Nanobody variants against the sulfurtransferase subunit TusD

Target, TusD from the Alteromonas/Salinimonas group: MATYSVLVTTSPFDSSNARRAISFCTSAIELGDKIQQIFFYQAGVYHANALINPTNDEYNPYFQWCEIHQSAATRLWVCVTAAAKRGIMSKHEAAIAEKTQHNVVFPFEQVGLGEFFTELHQCDRLVQF

Starting nanobody: DVQLVESGGGLVQPGGSLRLSCAASGFTINEYIMGWFRQAPGKEREFIGAIIRGTDLSGYAYSEKGRFTISRDNSKNTLYLQMNSLRPEDTAVYYCAASRSFSVKPEAFGYWGQGTLVTVSS

In silico complex, binder last:
């Protein structure tokens, strides 16, 4: 059994990277490997936007991430500062910024770089998308 | 042909600072996970921190939080470790290393420098 940290730095719709990341995580879990965390950073924070609404529903990466969490309890962690800068906020973060709207809900959680590196140190590999 | 050469070590008093350099040749450091390790006399090699390839993400072992900073200058193909508020416990040989296996575990680092000695003493 291999253990992975997955770093996603690219947006959900502007490249094949989202599909590749989801496919990797799904396959690794099916093979009996463990994804310790999926960490969304830079443009990757947009994956956590609960308002994502593709015009053609053949592909919805938000729902696929939620399925991965549901099937394997995989952590879906979003860099709190990179997300807030990009308008991606939980209810808690929105309140701190004195805003009434938010767009990050469970199973996505906002965490810092400290949490990312703590889990990375315990993993066999880092895979980046 | 791959080389990592550390420099900048030396004797420093407690509370002082040092900046270590690691010049790389034979490969582009921005394409690797680059790490710093240290080994004190009689102890096992200890992970200090790493910087993730192609990003500005760096992270550190718990005990070094706030005192050490890893940085990279891609134009010089050089990795840096800034060490502040040094303590006698920081006395060790410091190594830079590169990982191709996409892991920060010591066994995943396949390329190592020869090390530079840091002594923190009155």
């Amino acid at each position: 059994m291999a253990t992975y940290s997955v770093l996603v730095t690219t947006s959900p719709f502007d490249s094949s990277n989202a599909r590749r990341a989801i496919s990797f995580c799904t396959s690794a879990i099916e093979l009996g490997d463990k994804i310790q965390q999926i960490f969304f950073y830079q443009a990757g924070v947009y994956h956590a936007n609960a308002l994502i609404n593709p015009t053609n529903d053949e592909y919805n990466p938000y729902f696929q991430w939620c399925e991965i969490h549901q099937s394997a309890a995989t952590r879906l962690w979003v860099c709190v500062t990179a997300a807030a800068k990009r308008g991606i906020m939980s209810k808690h973060e929105a309140a701190i910024a004195e805003k009434t709207q938010h767009n990050v809900v469970f199973p996505f959680e906002q965490v810092g770089l400290g949490e990312f590196f703590t889990e990375l140190h315990q993993c066999d590999r880092l895979v980046q998308f | 042909d791959v080389q990592l050469v550390e420099s900048g070590g030396g004797l420093v008093q407690p509370g002082g600072s040092l900046r270590l350099s690691c010049a790389a040749s034979g490969f582009t450091i921005n394409e690797y996970i680059m790490g710093w390790f240290r080994q004190a006399p009689g102890k096992e090699r200890e992970f200090i921190g790493a910087i993730i390839r192609g990003t500005d993400l760096s992270g550190y072992a718990y005990s070094e939080k706030g005192r050490f900073t890893i940085s990279r200058d891609n134009s010089k193909n050089t990795l840096y470790l800034q060490m502040n508020s040094l303590r006698p416990e920081d006395t060790a040989v410091y190594y830079c290393a590169a990982s191709r296996s996409f892991s920060v575990k010591p066994e995943a680092f396949g390329y190592w420098g020869q090390g530079t000695l840091v002594t923190v003493s009155s």

The target site is largely hydrophobic, with helical Leu113, Phe116, Phe117, Leu120 and His121, strand residues Leu7, Tyr41, Leu126 and Gln128, and Asp124 in a loop. The binder's CDR2 covers the area around Tyr41 and Phe117, while its CDR3 meets Leu120, Asp124 and Leu126. Numbering is sequential along each chain and follows no antibody scheme.

All structures and binding outcomes here come from computation, and none from measurement. Each mutant is made from and compared with the parent, the best binder so far, which changes only where stated.

1. Q: What does V104G do in CDR3? A: It is predicted to weaken binding. Binder Val104 rests against target Leu120, and glycine has no side chain to offer there. The mutant cannot be placed reliably, so blaming the lost contact is an inference.

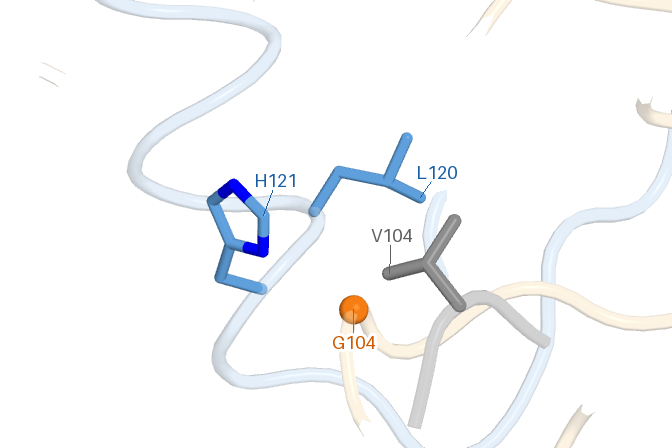
V104G beside target Leu120 and His121, with the old side chain gray, the new residue orange and target residues blue. These views use one predicted model apiece and draw its polar contacts as dashes; the text follows the consensus of the predictions, so the two can differ.

2. Q: How does G59W in CDR2 fare? A: It brings a large predicted loss. Binder Gly59 only grazes target Phe117. No dependable structure emerges for the mutant, but the bulky indole may well have too little room.

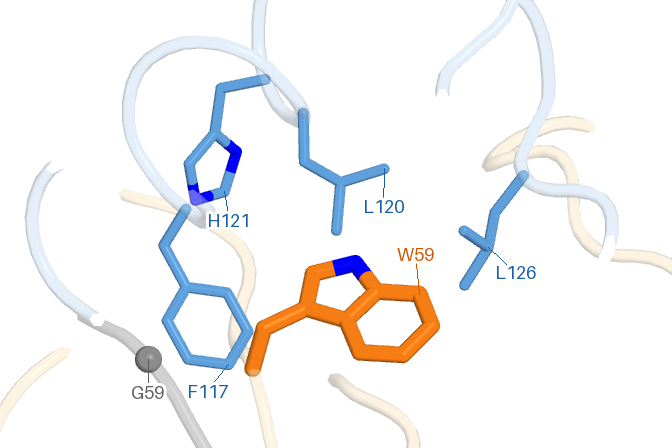
G59W with target Phe117, Leu120, His121 and Leu126.

3. Q: What follows from D56L in CDR2? A: Predicted binding is weaker. Binder Asp56 hydrogen-bonds to target Tyr41, which a leucine side chain cannot do. That may be the cost, although the mutant's geometry is uncertain.

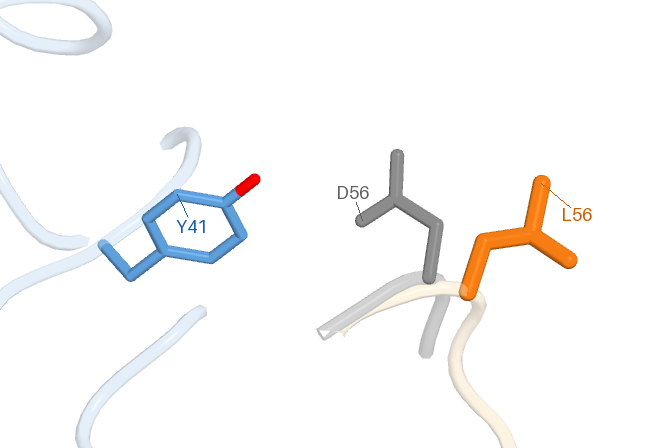
D56L next to target Tyr41.

4. Q: How does I52M in CDR2 affect the complex? A: It is predicted to destabilize it. Binder Ile52 lies against target Phe117 and Leu126. Methionine's placement is unresolved, but a branched side chain may fit this spot better than a long, flexible one.

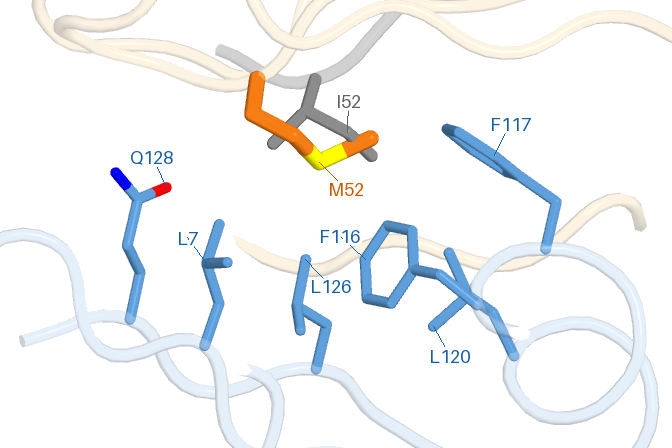
I52M among target Leu7, Phe116, Phe117, Leu120, Leu126 and Gln128.

5. Q: What happens with S103A+V104S in CDR3? A: The pair is predicted to be damaging. In the parent, Ser103 hydrogen-bonds to the backbone of target Asp124, and Val104 contacts target Leu120. The mutations remove a hydroxyl from one position and make the other polar. Neither can be singled out, and the mutant has no trustworthy pose.

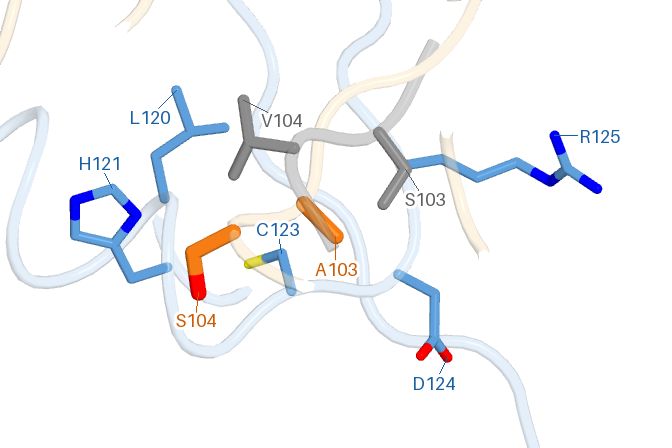
S103A+V104S with target Leu120, His121, Cys123, Asp124 and Arg125.

6. Q: What is the effect of K105V in CDR3? A: The mutant is predicted to bind more weakly. Binder Lys105 forms a salt bridge with target Asp124. The new contacts are uncertain, but uncharged valine cannot keep that pairing, which probably explains the loss.

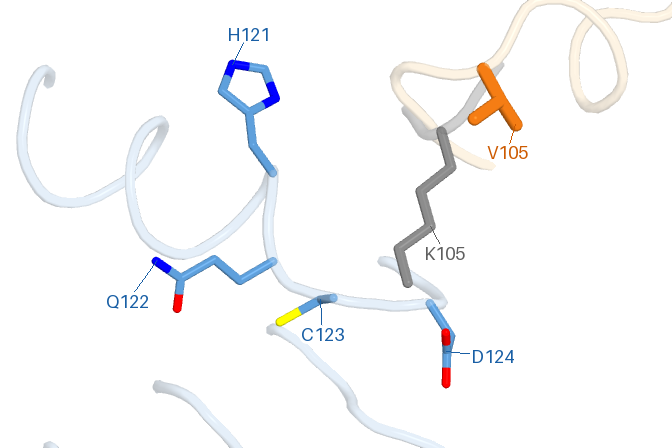
K105V near target His121, Gln122, Cys123 and Asp124.

7. Q: How does A50G in CDR2 compare with the parent? A: It is a predicted loss. Binder Ala50 makes only marginal contact with target Phe117, and the mutant cannot be positioned with confidence. Removing the methyl group may leave a gap or loosen the backbone.

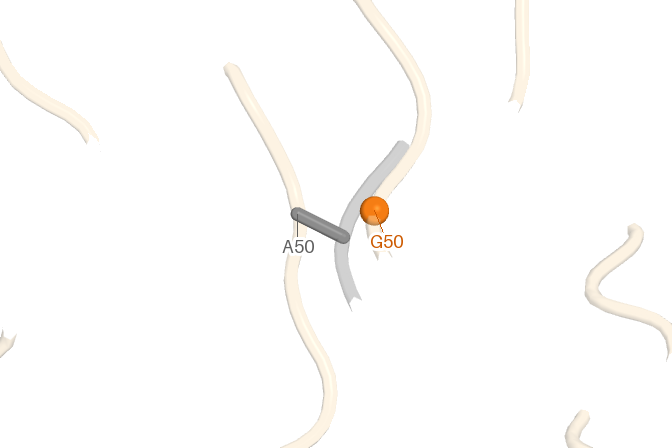
A50G, with no target residue close enough to be drawn.

8. Q: What does F102E do in CDR3? A: It is predicted to be advantageous, and this mutant becomes the parent. Both residues form a backbone-to-backbone hydrogen bond with target Leu126, and binder Val104 now also reaches target His121. Glutamate may suit the positive charge of nearby target Arg125, although no salt bridge is modelled.

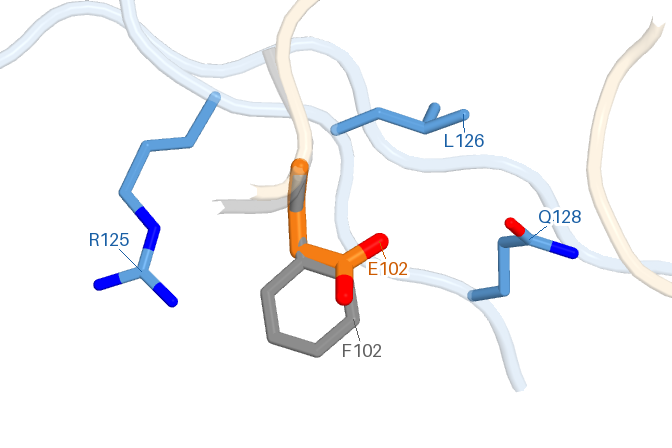
F102E alongside target Arg125, Leu126 and Gln128.

9. Q: How does S103F in CDR3 fare? A: Predicted binding is weaker. In this parent, Ser103 just brushes target Cys123 and Asp124, whereas phenylalanine lies against target Phe117, Leu120 and His121. However, binder Glu102 loses its backbone bond to target Leu126, and binder Val104 leaves target Leu120. The ring seems to gain its contacts by displacing the loop.

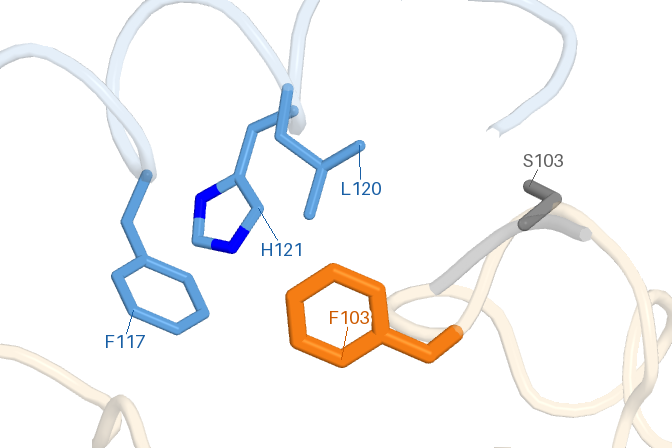
S103F with target Phe117, Leu120 and His121, the old binder laid onto the new pose.

10. Q: What follows from L57M in CDR2? A: The mutant is predicted to bind more tightly and becomes the parent. Binder Leu57 contacts target Leu7, Tyr41 and Leu113. Methionine keeps these and adds target Phe39 and Phe116, suggesting that its unbranched chain reaches farther into the hydrophobic patch.

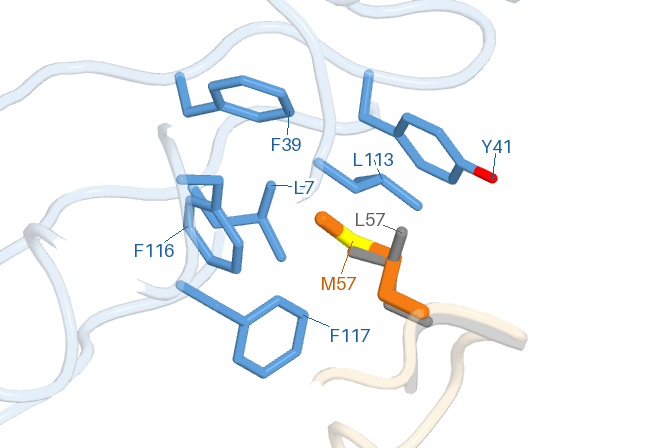
L57M among target Leu7, Phe39, Tyr41, Leu113, Phe116 and Phe117.

11. Q: What is the effect of R53K in CDR2? A: It is predicted to be tolerated, with essentially no change, and the parent keeps Arg53. Either residue bonds to target Gln128 through its own backbone, which may explain the indifference. Lysine also leans on Gln128, to no evident benefit.

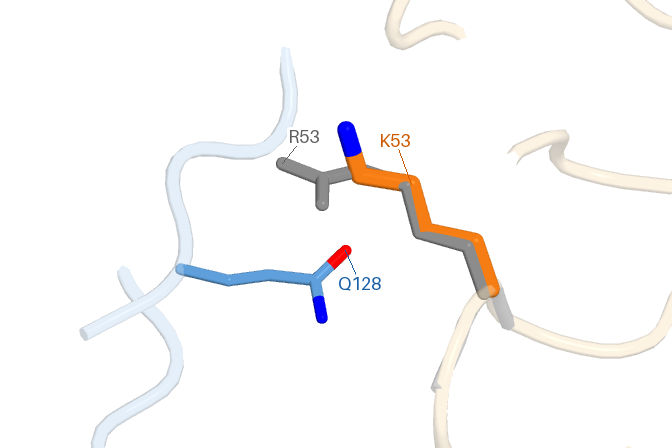
R53K beside target Gln128.

12. Q: What happens with A50V+T55V in CDR2? A: The pair is predicted to stabilize the complex, and both mutations join the parent. Binder Val50 presses on target Phe117, which alanine hardly reaches. Binder Thr55 skims target Leu7 and Gln128, while Val55 settles against target Tyr41 and Gln42. Elsewhere, binder Ile52 gains target Phe116, binder Tyr60 gains target Gly114, and binder Asp56 now bonds to Tyr41 through its backbone instead. Binder Met57 and Val104 lose target Phe39 and His121, respectively. Fuller hydrophobic packing plausibly helps, but neither valine can be credited alone.

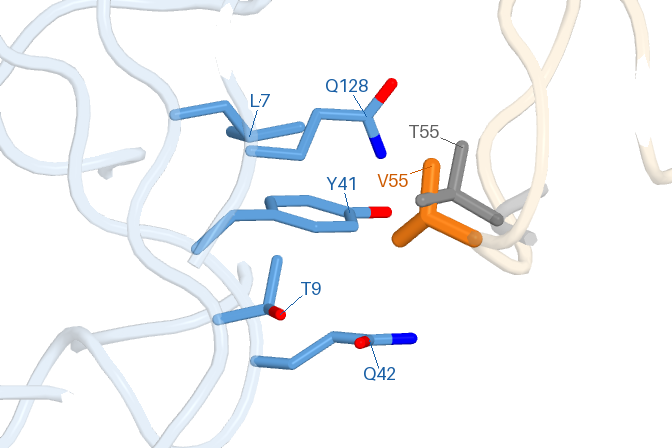
T55V with target Leu7, Thr9, Tyr41, Gln42 and Gln128.

13. Q: How does E102L compare with the parent? A: Predicted binding is much weaker. The backbone bond from binder position 102 to target Leu126 survives, so the contacts do not explain the drop. Glutamate's advantage over both leucine and phenylalanine suggests a preference for polarity or negative charge.

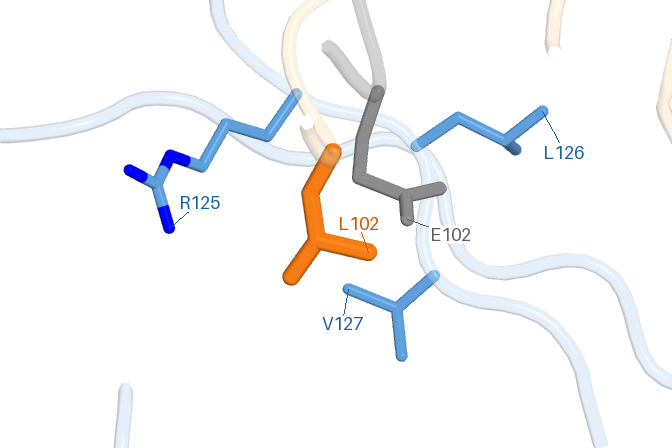
E102L alongside target Arg125, Leu126 and Val127.

14. Q: What does R53T+D56L do? A: It is predicted to be severely damaging. The parent's Arg53 and Asp56 use their backbones to bond to target Gln128 and Tyr41, respectively, and the mutant's arrangement is unclear. D56L alone is unfavorable in mutant 3, but the parent differs, so the share due to R53T is unknown.

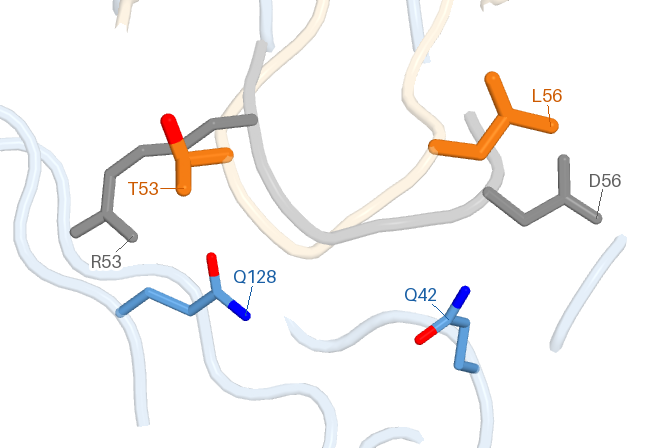
R53T+D56L near target Gln42 and Gln128.

15. Q: How does V55W fare? A: The result is a large predicted loss. Binder Val55 fits against target Tyr41 and Gln42. Tryptophan is probably too big for that space, though there is no reliable pose to confirm it.

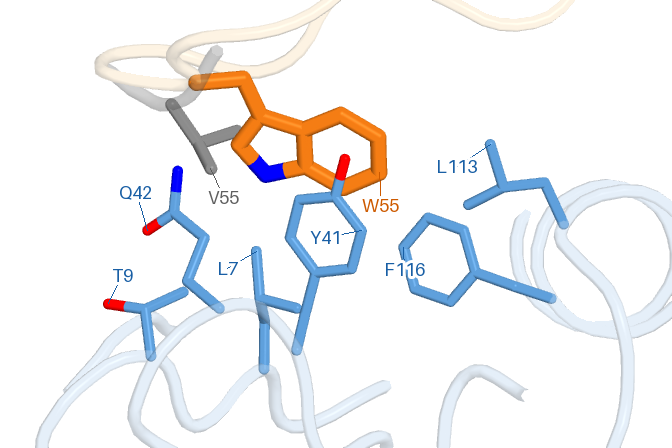
V55W among target Leu7, Thr9, Tyr41, Gln42, Leu113 and Phe116.

16. Q: How does D56F affect the complex? A: It is predicted to destabilize it greatly. Binder position 56 trades its backbone bond to target Tyr41 for packing against target Leu7, Tyr41, Leu113, Phe116 and Phe117. Binder Met57 meanwhile loses Tyr41, Leu113 and Phe116, so the ring appears to push its neighbor out of the patch.

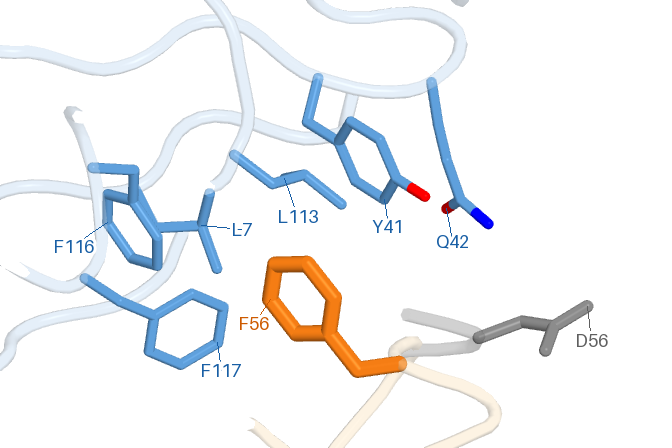
D56F with target Leu7, Tyr41, Gln42, Leu113, Phe116 and Phe117.

17. Q: What follows from V104L? A: The mutant is predicted to bind far more weakly. Leucine keeps valine's contact with target Leu120, adds target Arg125 and Leu126, and forms a backbone-to-backbone bond with target Asp124, against which binder Lys105 now also rests. These added contacts do not account for the loss, though the larger side chain might strain the loop.

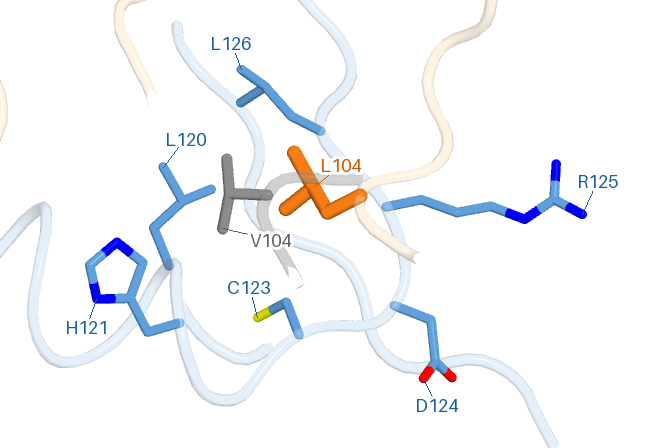
V104L with target Leu120, His121, Cys123, Asp124, Arg125 and Leu126.

The best design overall is mutant 12, which carries A50V+T55V+L57M+F102E and is predicted to bind far more tightly than the starting nanobody.

Its sequence: DVQLVESGGGLVQPGGSLRLSCAASGFTINEYIMGWFRQAPGKEREFIGVIIRGVDMSGYAYSEKGRFTISRDNSKNTLYLQMNSLRPEDTAVYYCAASRSESVKPEAFGYWGQGTLVTVSS

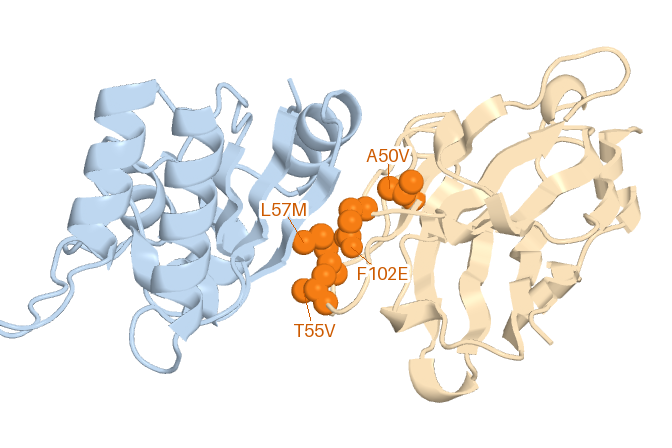
The whole final complex, with the target pale blue, the binder pale orange and the side chains that differ from the start as orange spheres.

Against TusD, the predictions favor moderately sized hydrophobic side chains in CDR2: Val50 on target Phe117, Ile52 on target Phe116 and Leu126, Val55 on target Tyr41 and Gln42, and Met57 in the patch around target Leu7 and Leu113. Binder Asp56 is preferred to hydrophobic replacements, while position 53 accepts arginine or lysine. Framework Phe47, Tyr60 and Tyr62, never varied here, add aromatic cover over target Gly114, Phe117 and His121.

In CDR3, they favor acidic Glu102 with its backbone paired to target Leu126, small polar Ser103 and positive Lys105 at target Asp124, and compact Val104 on target Leu120. They disfavor glycine at binder position 50 or 104, tryptophan at 55 or 59, and leucine or phenylalanine at 102. Binder Phe56, Phe103 and Leu104 are also best avoided, since each touches more of the target yet weakens predicted binding.